This lesson follows a small helical protein, the binder, as it is altered against a DUF1735 domain-containing protein from Flammeovirga, the target.

Target sequence: MNKIKYIVIALMTMFFYSCNDMVSKDKFYTGDPLVSLSGDQQMLTLSSEPDQEIRLELTDSISISTPIDKPLTVQLKVDSTSFGNLGTDYTIQTDVKIAAGASYGYYKIVAKAIDPDLVSRTQLVIHIESCDQPNVIPGMMGIKKNNEDRRPRLKTYLFKY

Starting binder sequence: SLEDEVKAMSDEEKLARVVKLLEEDNWDEAKEFLVAVFKQEDFEQMMTLLNDAHYEMLELAEEEGEDPEEVKDAFEFIHPVLMEAESQ

Modelled complex:
């Protein structure tokens, strides 16, 4: 059964790999300009007011390691490791602008009609797809390979209700 | 108690027990056991390793010409178990 095979592989990874300390505070990135998401993962605790549906409105950021003197557009995409369904209608702003000389750009994720039974079985992953300036690096992959500075190309959103 | 039993088990024993339960089609018992296992672990570390494994599984499925939906199904089994352990 291919499903059991993949469950076993995942559990082997989780049980038998040492994970280096994910907090590496002692080094700063010094290479070419690099854009990154604000962290590797974030747990969002959802709630609703009485008589209102559960919804999500999140503003998050992309940073650039060294501001550049040209405007930059960073394209985001929903990553294929995303799964589950908080609802059928959510909007992710995928074109993130960083003004010339600025250190940050911002994007919004809005989800409506969130089903409380699906929240804990949903993972939303966003990745940096591309940048419109050729010398700007679109984040770093492989957290385990570069434990010195967390400049992630992907961010995982997890949910509790 | 299951939690006390888990504390006494090595990682190899934990994996072997999950494999046995899944091969015996005891999916609910496998979930219950894994919740107990994950409650003993650091949630952020386990979620990071799970997401890293997800990428490795997608690469493996592509190399072997297997349907990536099989990978998604496996991840959709483990992820809620880890989330439940955190919520307890």
């Amino acid at each position: 059964m291919n499903k059991i095979k993949y469950i076993v592989i995942a559990l082997m990874t989780m049980f038998f790999y040492s994970c280096n300390d994910m907090v590496s505070k002692d080094k700063f990135y010094t290479g070419d300009p690099l854009v990154s998401l604000s962290g590797d993962q974030q747990m969002l605790t959802l709630s609703s007011e009485p008589d209102q549906e559960i919804r999500l409105e999140l503003t998050d950021s992309i940073s650039i390691s060294t501001p550049i003197d040209k405007p930059l557009t960073v394209q985001l995409k929903v990553d294929s490791t995303s799964f589950g369904n908080l609802g059928t209608d959510y909007t992710i702003q995928t074109d993130v602008k960083i003004a010339a000389g600025a250190s940050y750009g911002y994007y919004k994720i809005v989800a409506k009609a969130i089903d409380p039974d699906l929240v804990s079985r949903t993972q939303l992953v966003i990745h940096i797809e591309s940048c419109d300036q050729p010398n700007v690096i679109p984040g770093m992959m492989g957290i385990k390979k570069n434990n010195e500075d967390r400049r992630p190309r992907l961010k995982t959103y997890l949910f509790k209700y | 108690s299951l939690e006390d039993e888990v504390k006494a088990m090595s990682d190899e024993e934990k994996l072997a027990r999950v494999v046995k339960l899944l091969e015996e089609d005891n999916w609910d018992e496998a979930k219950e056991f894994l919740v107990a296992v994950f409650k003993q672990e650091d949630f952020e570390q386990m979620m990071t390793l799970l997401n890293d494994a997800h990428y490795e599984m997608l690469e493996l499925a592509e190399e072997e010409g297997e349907d990536p939906e099989e990978v998604k199904d496996a991840f959709e089994f483990i992820h809620p178990v880890l989330m439940e352990a955190e919520s307890q």

All structures and binding effects here are computed predictions, not measurements.

The starting design is the first parent sequence. What happens when E12D/V18Q/M46H alters two residues on the binder's second helix and one on its fourth? Predicted affinity decreases sharply, and the parent sequence stays. In the parent, Glu12 packs against target Phe16, Val18 against target Leu11 and Met46 against target Met14. The variant yields no pose reliable enough to show what replaces them. A likely reason is that Gln18 and His46 put polar groups where the target offers greasy side chains, though the round cannot separate the three changes.

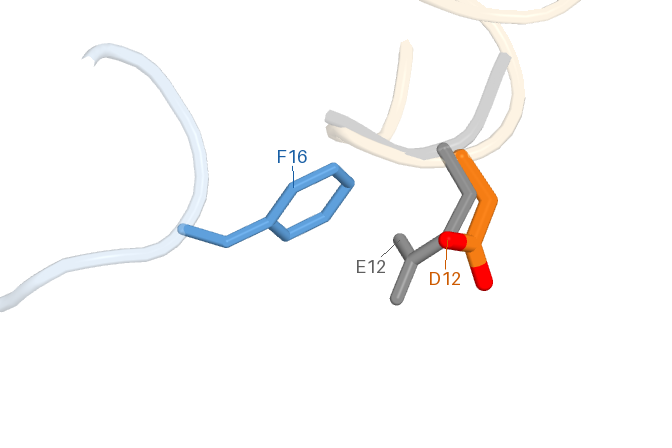
Close-up of E12D, with the variant laid onto the earlier design's pose: old side chain gray, new one orange, target Phe16 blue. The close-ups each come from a single predicted structure, whose polar contacts are dashed; the text counts only contacts that most of the models share.

Can the acidic patch near the end of helix four be trimmed with E64D/E66T/E70Q, which also reaches the following loop and helix five? Computed binding goes down, so the same parent sequence remains. There, Glu64 and Glu66 both form salt bridges with target Lys5, Glu66 also hydrogen-bonds to target Tyr6, and Glu70 packs on target Asn2 and Tyr6. The new contacts cannot be read with confidence. Two of the three changes remove a negative charge close to a lysine, which plausibly hurts.

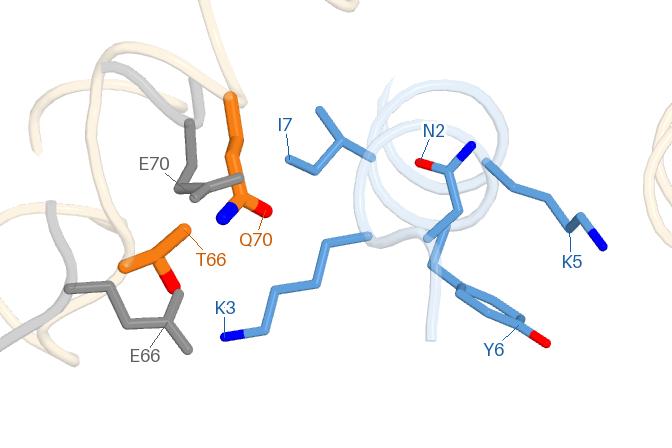
Close-up of E66T and E70Q near target Asn2, Lys3, Lys5, Tyr6 and Ile7.

What does extra bulk do in K14Y/A74L, one change on helix two and the other on helix five? Predicted affinity decreases, and the parent sequence is kept. Lys14 only grazes target Phe15, whereas Ala74 sits against target Tyr6 and Ile7. No trustworthy model shows where the larger side chains go. Leu74 may be too big for a place that alanine already fills, but Tyr14 could equally be at fault.

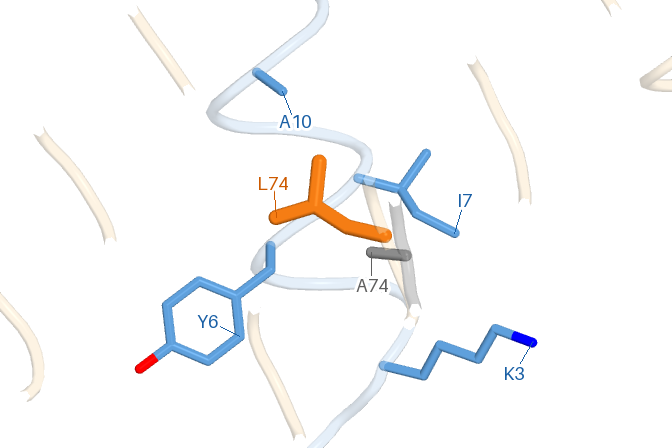
Close-up of A74L near target Lys3, Tyr6, Ile7 and Ala10.

Suppose three contact residues are reshaped together, as L15I/M47F/E76F, on helices two, four and five: does the interface accept them? Computed binding goes down; the parent sequence is unchanged. Ile15 keeps target Leu11, Met12 and Phe16 but loses Phe15. Phe47 keeps Leu158 but loses Gln41, while Phe76 still packs on Phe83, as Glu76 did. Nearby, binder Phe43 also lets go of Leu158. The changed shapes probably fit less well, with no single change shown to be responsible.

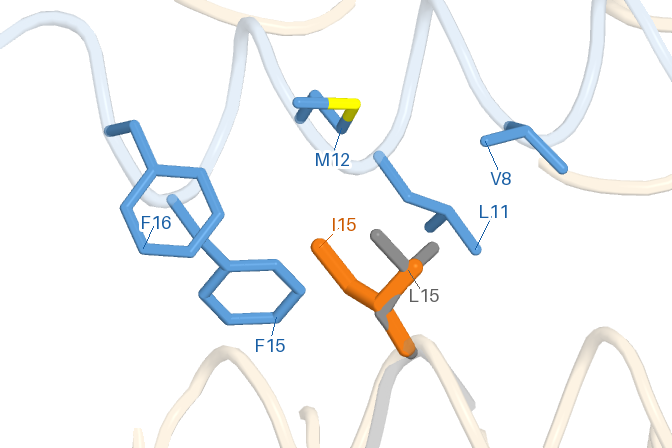
Close-up of L15I near target Val8, Leu11, Met12, Phe15 and Phe16.

How much does the binder depend on the polar pair altered by E12Q/Q45M, on helices two and four? Predicted affinity holds steady, so nothing is carried forward. Gln12 packs on target Phe16 just as Glu12 does, which suggests that the negative charge there matters little. Residue 45 merely brushes the target in either form: Gln45 near Cys19, Met45 near Tyr17 and Ile143.

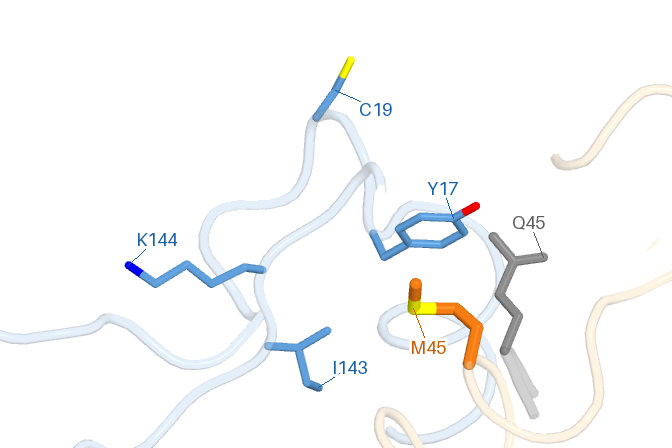
Close-up of Q45M near target Tyr17, Cys19, Ile143 and Lys144.

Is L49V/V71F, which shrinks a side chain on helix four and enlarges one on helix five, a useful exchange? Computed binding stays level, and the parent sequence remains in place. Val49 keeps Leu49's contact with target Met14 and adds Tyr17; Phe71 stays on Tyr6, where Val71 was. Binder Tyr55 loses its hydrogen bond to target Asp79 without a visible penalty overall. Both replacements are still hydrophobic, which probably explains the tolerance.

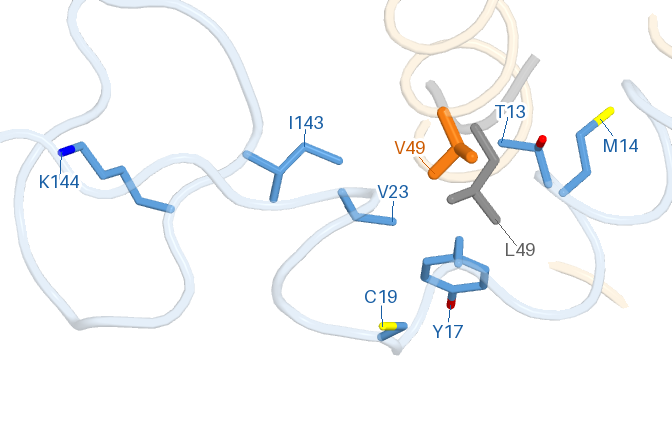
Close-up of L49V near target Thr13, Met14, Tyr17, Cys19, Val23, Ile143 and Lys144.

Where does F43L/M57L/E76Q lead, with two changes on helix four and one on helix five? Predicted affinity decreases sharply, and the parent sequence survives. Phe43 packs on target Met43 and Leu158, Met57 on Tyr6 and Ala10, and Glu76 on Phe83. The variant's own contacts are too uncertain to describe. Losing the aromatic ring at 43 may weaken a hydrophobic contact, but the combination leaves the blame open.

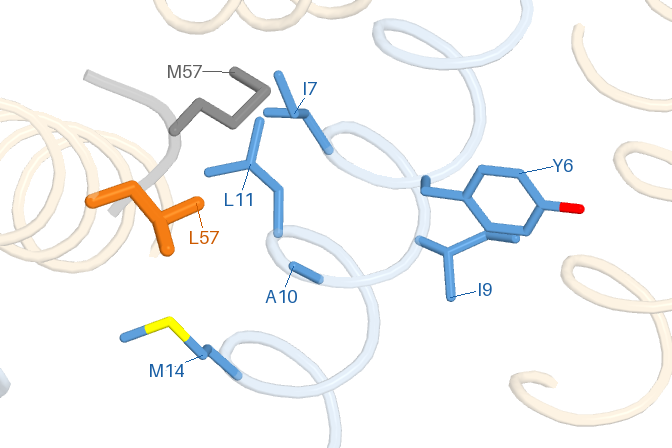
Close-up of M57L near target Tyr6, Ile7, Ile9, Ala10, Leu11 and Met14.

Does K14E/A53T/E86H, spread over helices two, four and five, improve the fit? Computed binding goes down, leaving the parent sequence as it was. Glu14 grazes target Phe15 much as Lys14 does. Thr53 keeps Ala10 but loses Thr13, and His86 gives up Glu86's faint touch on Lys160. The bulkier, more polar Thr53 may suit this tight contact less than alanine, though the evidence is shared among three changes.

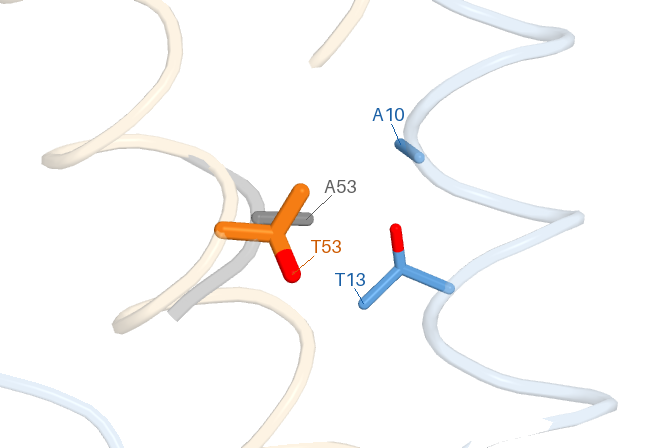
Close-up of A53T near target Ala10 and Thr13.

What if the loop acid is shortened and a charge is reversed on helix five, as E66D/E86R? Predicted affinity is essentially unchanged, and the parent sequence stays. Asp66 retains both the salt bridge to target Lys5 and the hydrogen bond to Tyr6, adding packing on Tyr6. Arg86 moves from Glu86's slight touch on Lys160 to packing on Met43. Asp66 is still negative, so it can still pair with the lysine.

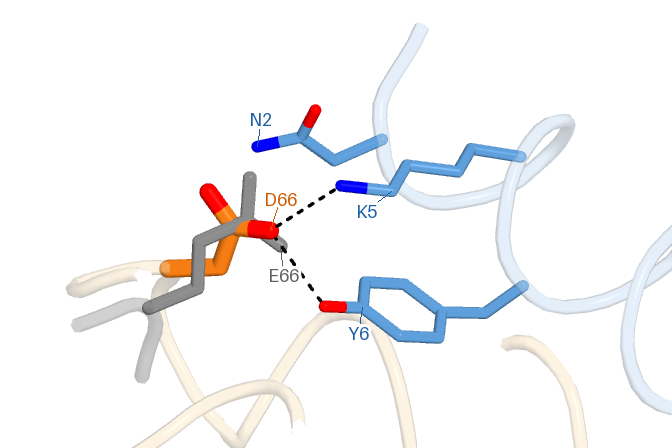
Close-up of E66D near target Asn2, Lys5 and Tyr6.

Neighbors on helix four change in opposite directions in M57S/L58F, one shrinking and the other growing; what is the net effect? Computed binding barely moves, and the parent sequence is retained. Ser57 keeps target Tyr6 but loses Ala10. Phe58 packs on Thr81, which Leu58 only grazes. Small losses and gains may offset each other, and the large methionine at 57 does not look essential.

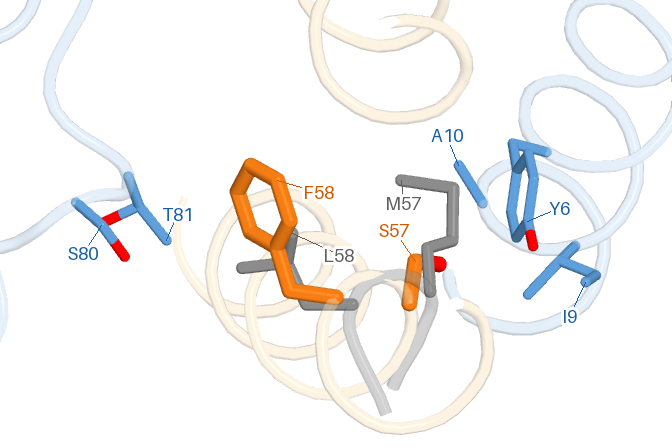
Close-up of M57S and L58F near target Tyr6, Ile9, Ala10, Ser80 and Thr81.

Can A16L/Y55R/E76Q, touching helices two, four and five, do better than the parent sequence? Predicted affinity increases greatly, and this variant becomes the new parent sequence. Its contacts only partly explain so large a rise. Residue 16 has no steady target contact before or after. Arg55 keeps Tyr55's packing on target Thr81 but not its contacts with Asp79 and Leu154, and Gln76 stays on Phe83. Arginine's positive charge near Asp79 may help, but no change here is tested alone.

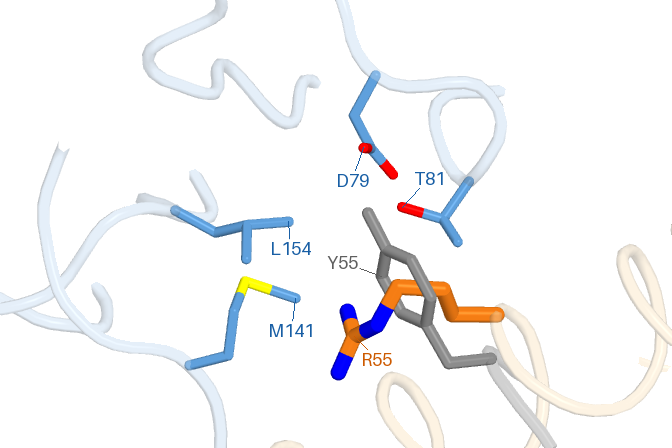
Close-up of Y55R near target Asp79, Thr81, Met141 and Leu154.

From this new parent, what follows when three helix-four residues change together as E44S/M47I/L50N? Computed binding goes up, and the parent sequence is replaced again. Ser44 hydrogen-bonds to target Gln41 through its backbone and its side chain, where Glu44 hardly touches it. Ile47 keeps Met47's packing on Gln41 and Leu158, and Asn50 remains against Met14. A small polar serine plausibly suits polar Gln41, although the gain belongs to the set.

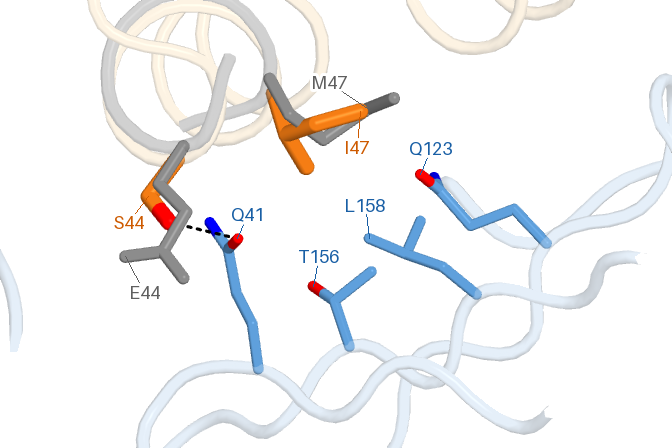
Close-up of E44S and M47I near target Gln41, Gln123, Thr156 and Leu158.

Does N50V/H54L/D73Q, with two changes on helix four and one on helix five, build on that? Predicted affinity stays about the same, so the parent sequence is kept. Val50 loses Asn50's contact with target Met14, Leu54 keeps His54's packing on Thr81 and Phe83, and residue 73 moves from Lys3 to Ile4. The whole pose also shifts, so the contacts do not say which effects cancel.

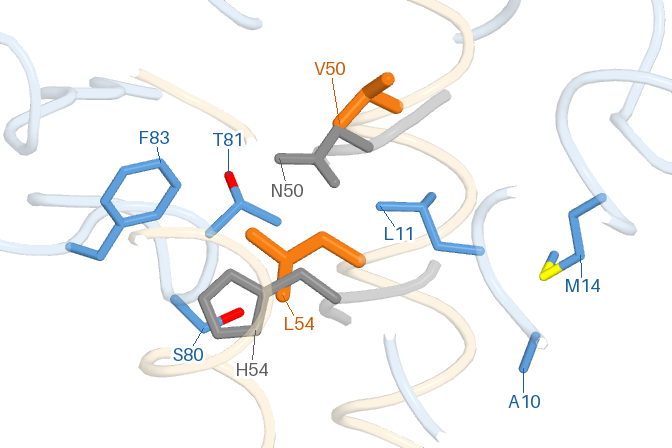
Close-up of N50V and H54L near target Ala10, Leu11, Met14, Ser80, Thr81 and Phe83.

How does the binder respond to L22N/W27Y/K72Y, on helices two, three and five? Computed binding falls steeply, and the parent sequence stands. Asn22 still packs on target Ile4, but Tyr27 has none of Trp27's steady contacts with Lys3, Ile4 and Ile7. Residue 72 switches its hydrogen bond from the backbone of Ser82 to that of Ser80. Tyrosine's smaller ring probably fills the Trp27 site poorly, though the other two changes may contribute.

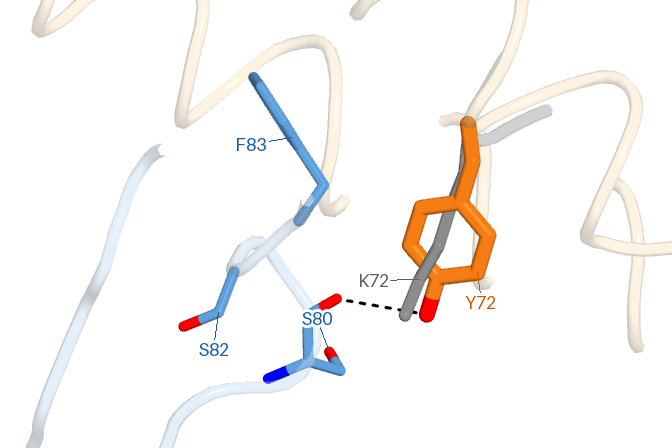
Close-up of K72Y near target Ser80, Ser82 and Phe83.

What is the effect of M57A/P80V, one change on helix four and one on helix five? Predicted affinity increases, and the variant takes over as the parent sequence. Ala57 keeps target Tyr6 while losing Ile9, and Val80 packs on Arg121, which Pro80 only brushes. Binder Glu64 also regains its salt bridge with Lys5. The result suggests that bulk at 57 is dispensable, but it does not divide the credit between the two changes.

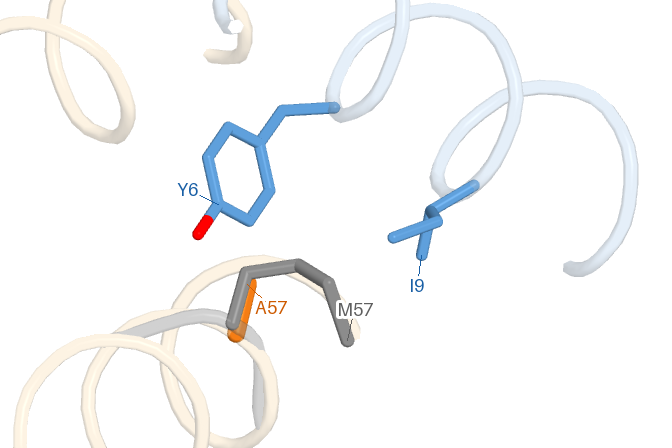
Close-up of M57A near target Tyr6 and Ile9.

That last variant is the overall best. It carries A16L/Y55R/E76Q, E44S/M47I/L50N and M57A/P80V, and its predicted affinity is far above that of the starting design.

Final binder sequence: SLEDEVKAMSDEEKLLRVVKLLEEDNWDEAKEFLVAVFKQEDFSQMITLNNDAHREALELAEEEGEDPEEVKDAFQFIHVVLMEAESQ

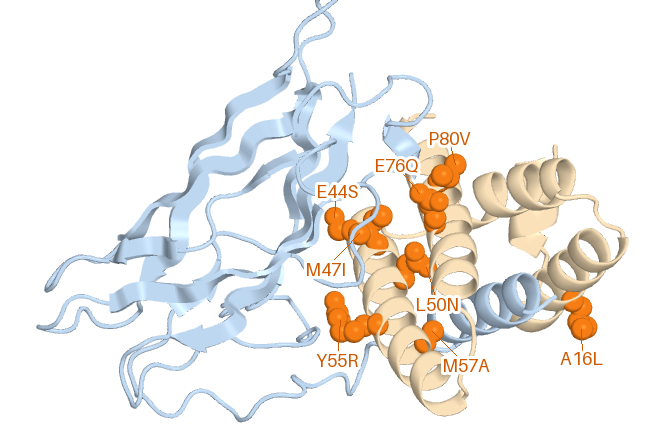
The whole final complex, target pale blue and binder pale orange, with the side chains that differ from the start shown as orange spheres.

What does this target want from a binder? The predictions favor a hydrophobic core facing its N-terminal helix: Leu15, Val18, Leu22, Trp27 and Met46 on the binder meet target residues such as Ile4, Ile7, Leu11, Met14 and Phe15. Every round that alters one of these five loses ground, so they are best left alone, though none is tested singly. Phe43, against target Met43 and Leu158, deserves the same caution.

Around that core, the needs differ. Near target Lys5, positions 64 and 66 favor acids; aspartate is tolerated at 66, while the set containing threonine there fares worse. Position 44 appears to suit a small polar serine beside Gln41, and 47 a hydrophobic residue, with isoleucine in a winning set and phenylalanine in a losing one. At 55, arginine is favored, and in the final model it forms a salt bridge with target Asp79. Position 57 accepts small side chains: serine is neutral and alanine belongs to an improved pair, while leucine appears in a failing set. At 53 and 74, alanine is the safer choice.

The predictions advise against placing polar groups in the greasy core, shrinking Trp27 or stripping the acids facing Lys5. Positions 12, 45, 49 and 71 look more forgiving, at least for some substitutions. Because every round combines changes, these are leads to test one at a time, not settled rules.